Changing a minibinder against 5-formyltetrahydrofolate cyclo-ligase

The target is 5-formyltetrahydrofolate cyclo-ligase from Coriobacteriia.

Target sequence: MDATTGKALMRAQFKAVREGLSVGERRAIDEAIARNVAALPEFAAADAVFTYLSFGAEVDTRELIQRAWEAGKTVCLPRVVPGTREMRWYAVESLDRLVRSSFGVEEPPDDPSREVRPAVFACPVALVPGLAFDREGFRLGYGGGFYDTFLPAFPGASIGLIRACQLVERLAVRDVHDAPVNIVALEQGSAYVANR

Starting binder sequence: MESLTEFLDKNEGLSNEEKSRRIEEMKEEWLAWAAGLEDEQDRALARQVVETAFLAAQMNLPKGAEKADEILRKLAEFLE

Predicted starting complex, target first:
């Protein structure tokens, strides 16, 4: 079985695992993940947070966004460049002026005066979503390859946010283009990836 | 192998503990099937799919059983 077919099968599986958690269970787990991320030196020291804005059953990022603003950090949200695997990042000061993408998710407006690159910050950190992570920091994403394109050039620490029921020892399918994160944050705590 | 949905339909009277024990046995049967696959990558994939399908089923019985049956059927179909 090729890697594309295997990944599609595993995506369906981890979506089902995630659906097995109630809304209340997900909320409690995500609050614990947020506390564990906020306690990381990499997050505490960061001058900028490059993060997704959580959608649906994703690990919630809104508390971490608020904490980042309260601590004086710049918060950066992505826009997908249509027809590509590229994301562009925009500094935002609130969640009030977001627009809806063609994928139905909220994105910052395409305002060139707000566009940033990670390299302009002394200590940027990235919050990374996924349907699953393994203990080597590899992720099973939603299939677009956006973070596998973004992460290799990211100069700061990358933190995968995942619930324990969606963590495995090693993903059975991997691709040469897959890029691991540095840290995997769970409700039980955070783990630095051993192979980094 | 018996599907999870067929098992649950025929055994409505069992306690949740008894259902879980039998479902674990069914999982082990699928894991044994996965271990018998000739290709190493197929064994690794099948094992991970089986483990994840049964996790999802047990987290959301009985609805998780339908999803697990669908996935296990697709897995067997792709590898045969």

Nothing here is measured in a lab: the structures and the effect of each change are computed predictions.

1. Q: Binder Asp42 hydrogen-bonds to the backbone of target Met1. How does Asp42Asn compare with the incumbent, the best design so far?

A: Predicted affinity holds about level, so the starting design remains the incumbent. Asn keeps the bond, suggesting that it needs no negative charge. Binder Phe78 also picks up target Asp2, with no evident benefit.

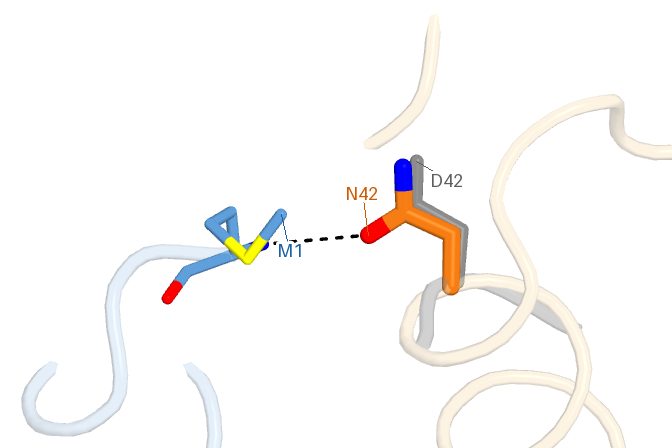
Asp42Asn beside target Met1, with the old side chain gray, the new one orange and target residues blue. These views use one predicted model apiece and draw its polar contacts as dashes; the text counts only contacts that most of the models share.

2. Q: Binder Asn60 grazes target Glu19 and Gly20, while binder Leu79 packs on target Met1. What does Asn60Met/Leu79Gln do?

A: Predicted affinity falls, and the incumbent stays. The mutant has no reliable pose from which to read contacts. Losing either a polar group at 60 or a hydrophobic one at 79 could be responsible.

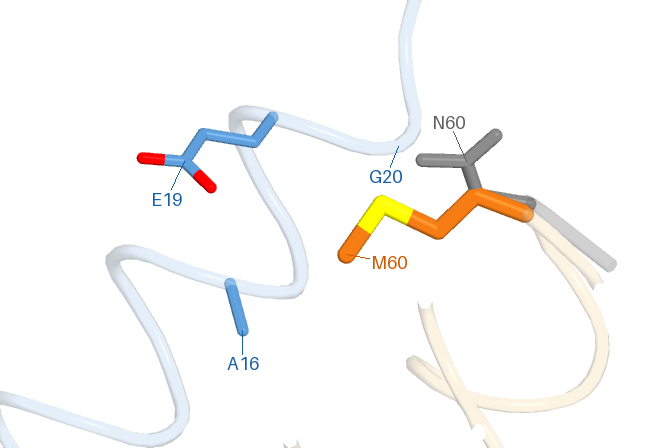
Asn60Met with target Ala16, Glu19 and Gly20.

3. Q: Binder Thr52 rests on target Gln13 and Phe14, and binder Lys67 forms a salt bridge with target Glu19. What follows from Thr52Ser/Lys67Ala?

A: The pair lowers predicted affinity and is dropped. Its placement on the target is uncertain. Ser lacks Thr's methyl group and Ala cannot form the salt bridge, so either loss may matter.

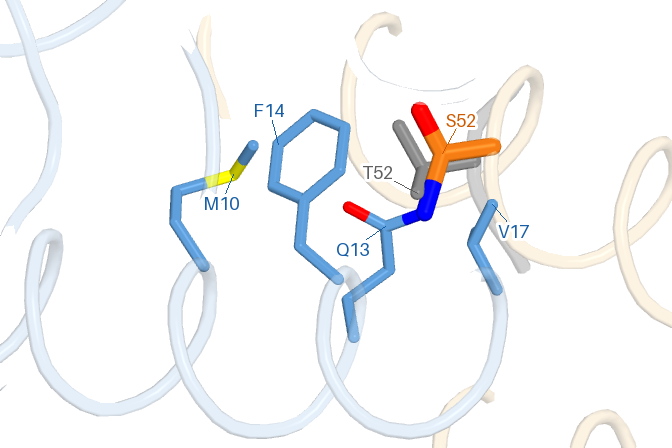
Thr52Ser with target Met10, Gln13, Phe14 and Val17.

4. Q: Binder Ala53, in helix 3, only brushes target Gln13. How does Ala53Thr fare?

A: Predicted affinity rises, making this mutant the incumbent. Thr53 packs on Gln13, and binder Asn60 gains a hydrogen bond to the backbone of target Ala16. The somewhat larger side chain probably fills spare room between the helices.

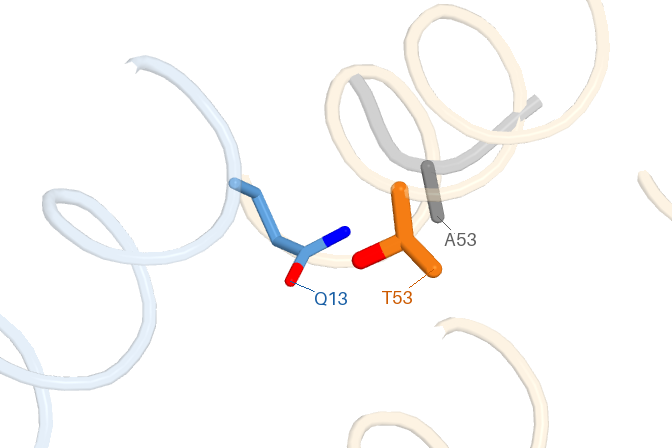
Ala53Thr next to target Gln13.

5. Q: Binder Leu75, in helix 4, makes glancing contact with target Leu9. What happens with Leu75Trp?

A: Predicted affinity falls sharply, and the change is discarded. No dependable complex emerges. The rigid indole may be too bulky here, so a light contact need not mean a large empty space.

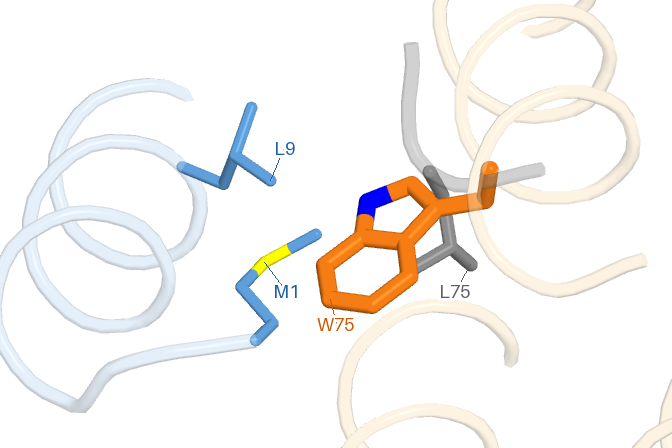
Leu75Trp with target Met1 and Leu9.

6. Q: Binder Leu55 packs on target Val17, and binder Ala56 on target Ala16 and Val17. What is the effect of Leu55Phe/Ala56Met?

A: A large fall in predicted affinity leaves the incumbent in place. The mutant cannot be positioned with confidence. Both side chains grow and may crowd the target helix, though this mutant alone cannot separate their effects.

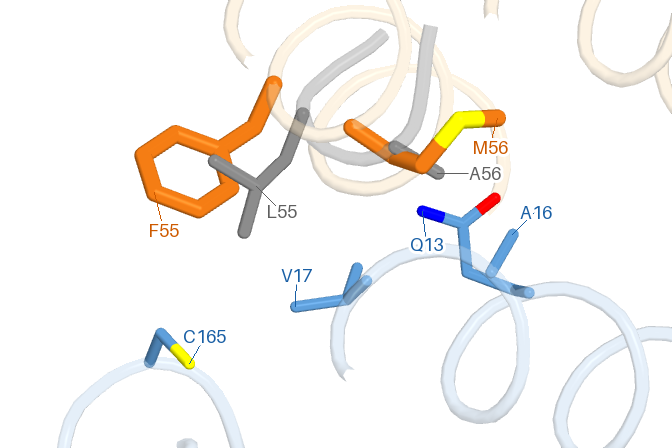
Leu55Phe/Ala56Met with target Gln13, Ala16, Val17 and Cys165.

7. Q: In the incumbent, binder Thr52 packs on target Phe14, and binder Ile71 on target Leu9 and Gln13. What about Thr52Ile/Ile71Leu?

A: Predicted affinity falls, so neither change is kept. Ile52 touches target Gln13, Phe14 and Val17, while Leu71 retains Gln13 but loses Leu9. That lost packing or the missing hydroxyl at 52 may outweigh Ile's wider reach.

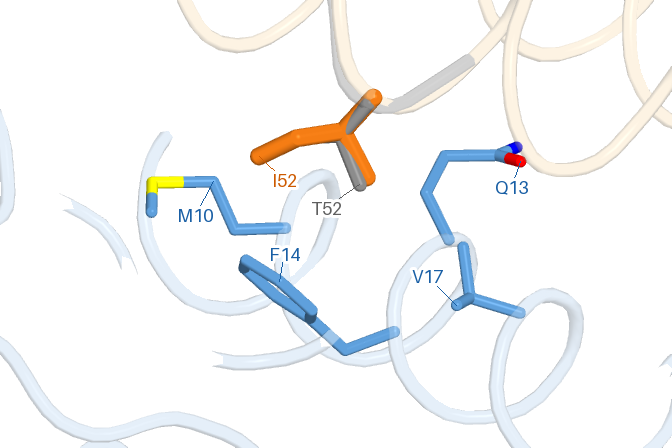
Thr52Ile with target Met10, Gln13, Phe14 and Val17.

8. Q: Binder Ala56 sits against target Ala16 and Val17. What does Ala56Met do by itself?

A: Predicted affinity falls steeply, and Ala stays. Again there is no trustworthy pose. The helices probably approach too closely for a long side chain. This change could account for mutant 6 by itself, leaving the effect of Leu55Phe unknown.

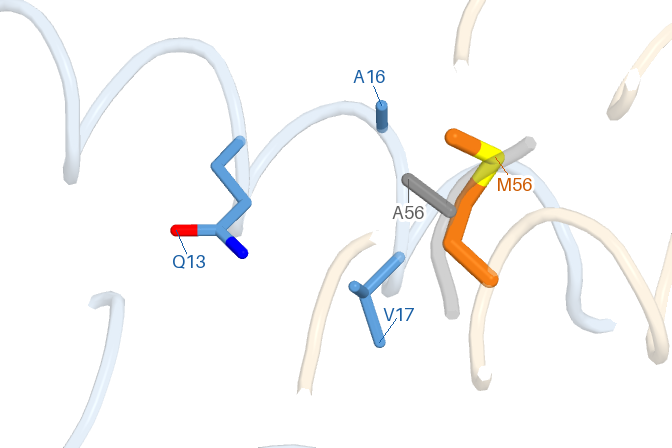
Ala56Met with target Gln13, Ala16 and Val17.

9. Q: Binder Ala56 contacts target Ala16 and Val17, and binder Phe78 lies on target Met1 and Thr5. How does Ala56Phe/Phe78Val compare?

A: The incumbent stands, as predicted affinity falls a long way. The binding pose is unresolved. Phe at 56 fits the crowding explanation, but removing the ring at 78 may also contribute.

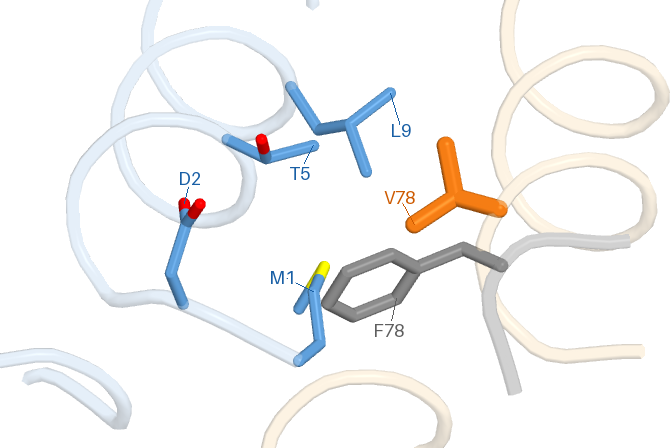
Phe78Val with target Met1, Asp2, Thr5 and Leu9.

10. Q: Binder Val49 in the incumbent just reaches target Leu9 and Met10. What comes of Val49Ile?

A: A rise in predicted affinity makes this the new incumbent. Ile49 packs against both residues. Its extra carbon likely closes a small hydrophobic gap while keeping Val's branched shape.

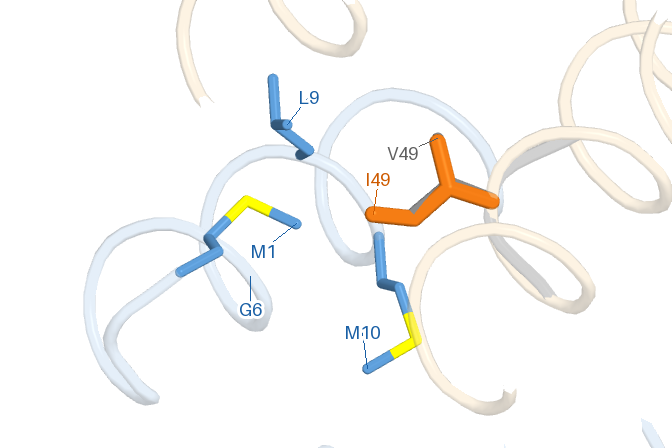
Val49Ile with target Met1, Gly6, Leu9 and Met10.

11. Q: Binder Ile71 packs on target Leu9 and Gln13. What does Ile71Met bring?

A: Predicted affinity rises, and the change is carried forward. Met71 has the same partners, but binder Thr53 gains a hydrogen bond to target Gln13, while binder Leu75 loses packing on target Met1. The flexible, unbranched Met may let the surroundings of Gln13 settle better.

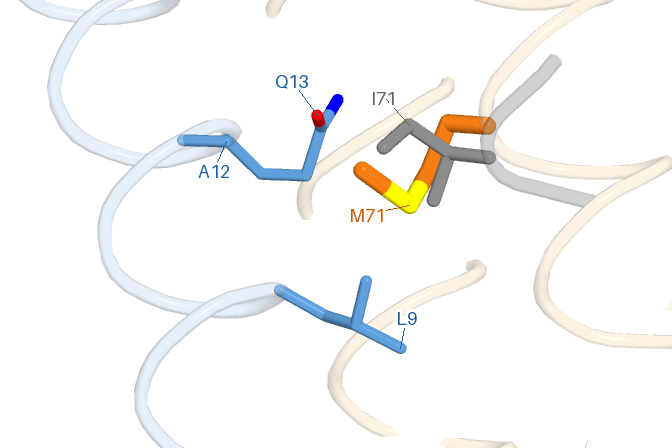
Ile71Met with target Leu9, Ala12 and Gln13.

12. Q: Binder Leu45 packs on target Met1, Gly6, Met10 and Val173, whereas binder Glu66 has no lasting target contact. What results from Leu45Met/Glu66Asp?

A: Together they raise predicted affinity, and both join the incumbent. Met45 keeps Met1 and Val173 and trades Gly6 and Met10 for target Ala3. Asp66 still makes no stable contact. Met may fit the target's N-terminus better, but neither change is tested alone.

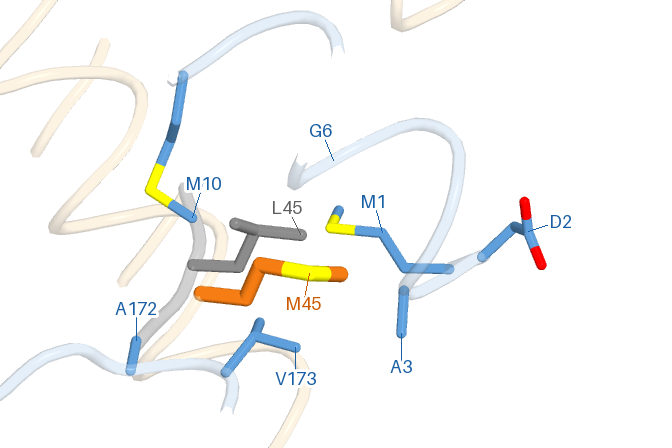
Leu45Met with target Met1, Ala3, Gly6, Met10 and Val173.

13. Q: Binder Leu37, in a loop, skims target Met1, and binder Leu75 lightly touches target Leu9 and Gln13. What does Leu37Glu/Leu75Met do?

A: Predicted affinity rises, and the mutant takes over as incumbent. Glu37 has no consistent target partner, and Met75 touches the same residues just as lightly. The contacts do not explain the gain or show which change supplies it.

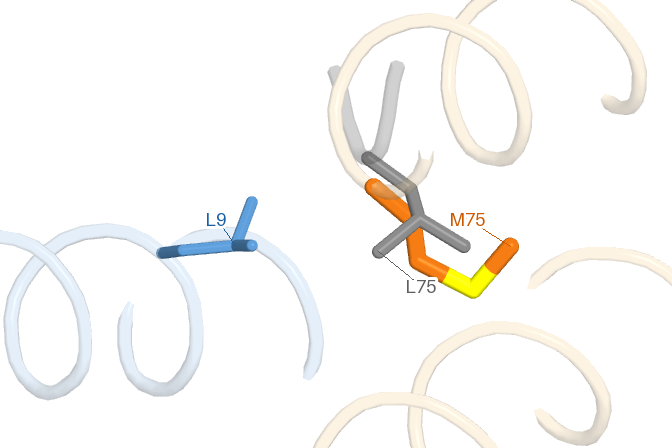
Leu75Met near target Leu9.

14. Q: Binder Thr53 packs on and hydrogen-bonds to target Gln13, and binder Asn60 bonds to the backbone of target Ala16. How does Thr53Gln/Asn60Val fare?

A: Predicted affinity falls heavily, and the pair is set aside. Gln53 keeps the bond but loses the packing, while Val60 packs on Ala16 and cannot replace Asn's side-chain bond. Binder Ile49 gains contacts with target Met1 and Gln13, and binder Lys63 with target Gly20. However, binder Gln41 loses its bond to target Ala172, and binder Asp42 lets go of Met1. Either change may shift helix 3 enough to loosen its far end.

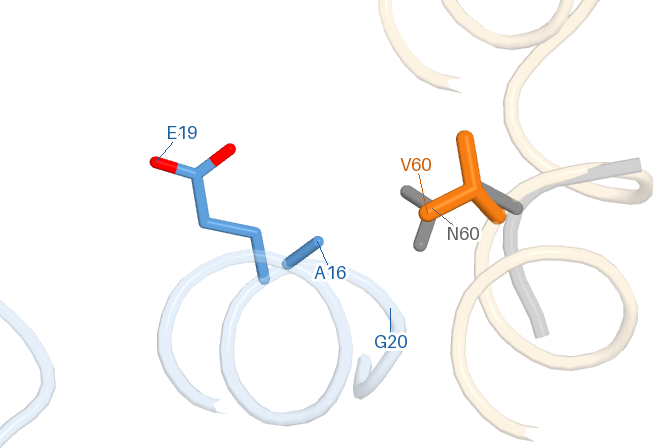
Asn60Val with target Ala16, Glu19 and Gly20.

15. Q: Binder Phe78 covers target Met1, Thr5, Gly6 and Leu9. What is the result of Phe78Met?

A: The fall in predicted affinity is large, so Phe stays. Met78 retains only Thr5 and Leu9. Binder Ile49 and Leu79 pick up target Met1, and binder Lys74 meets Leu9, but binder Gln41 and Asp42 again lose their backbone bonds. The broad ring probably holds the target's N-terminus in a way that slender Met cannot.

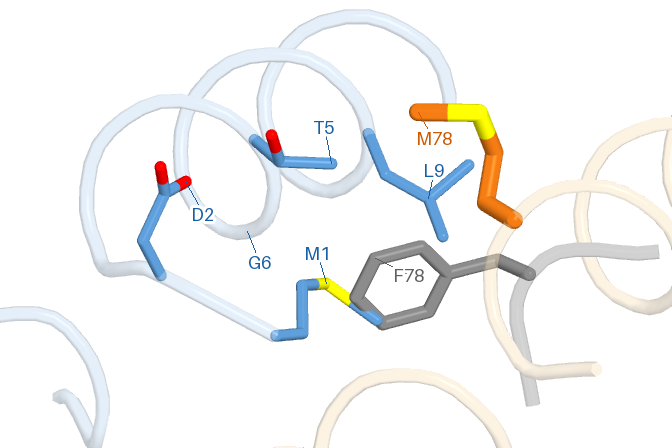
Phe78Met with target Met1, Asp2, Thr5, Gly6 and Leu9.

The best design is mutant 13, which carries Leu37Glu/Leu45Met/Val49Ile/Ala53Thr/Glu66Asp/Ile71Met/Leu75Met. Its interface is confidently modelled, and its predicted affinity is far above that of the start.

Final binder sequence: MESLTEFLDKNEGLSNEEKSRRIEEMKEEWLAWAAGEEDEQDRAMARQIVETTFLAAQMNLPKGADKADEMLRKMAEFLE

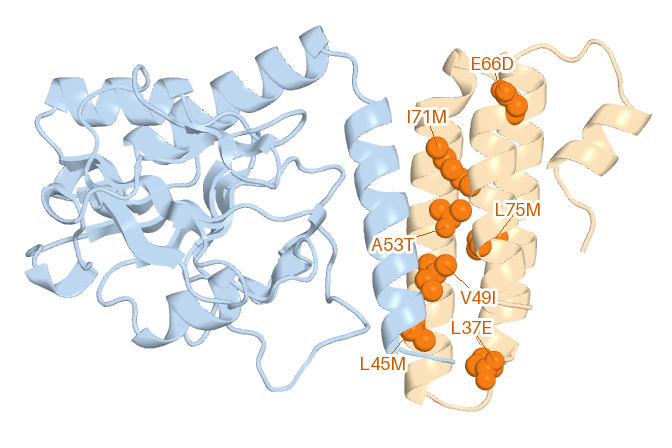
The final complex, with the target pale blue, the binder pale orange and side chains that differ from the start as orange spheres.

The predictions favor a binder whose helix 3 lies closely along the target's N-terminal helix. Hydrophobic side chains carry much of this interface: binder Ile49 on target Leu9 and Met10, binder Leu55 and Met59 on target Val17, and binder Met45 on target Met1, Ala3 and Val173. From helix 4, they favor an aromatic Phe78 over the target's first residues and a flexible Met71 near target Gln13.

The favored designs also use polar side chains. Binder Thr53 packs on and bonds to target Gln13, with binder Thr52 alongside. Binder Gln41 and Gln48 bond to the backbone of the target's Arg170 to Ala172 loop, binder Asp42 (or Asn) to that of Met1, and binder Asn60 and Lys63 to those of Ala16 and Glu19.

The predictions argue for keeping binder position 56 as small as Ala, avoiding Trp at 75 and retaining the ring at 78. Replacing Thr52 or Asn60 also looks risky, though each is changed only in pairs. Modest growth into a gap is favored over large additions of bulk.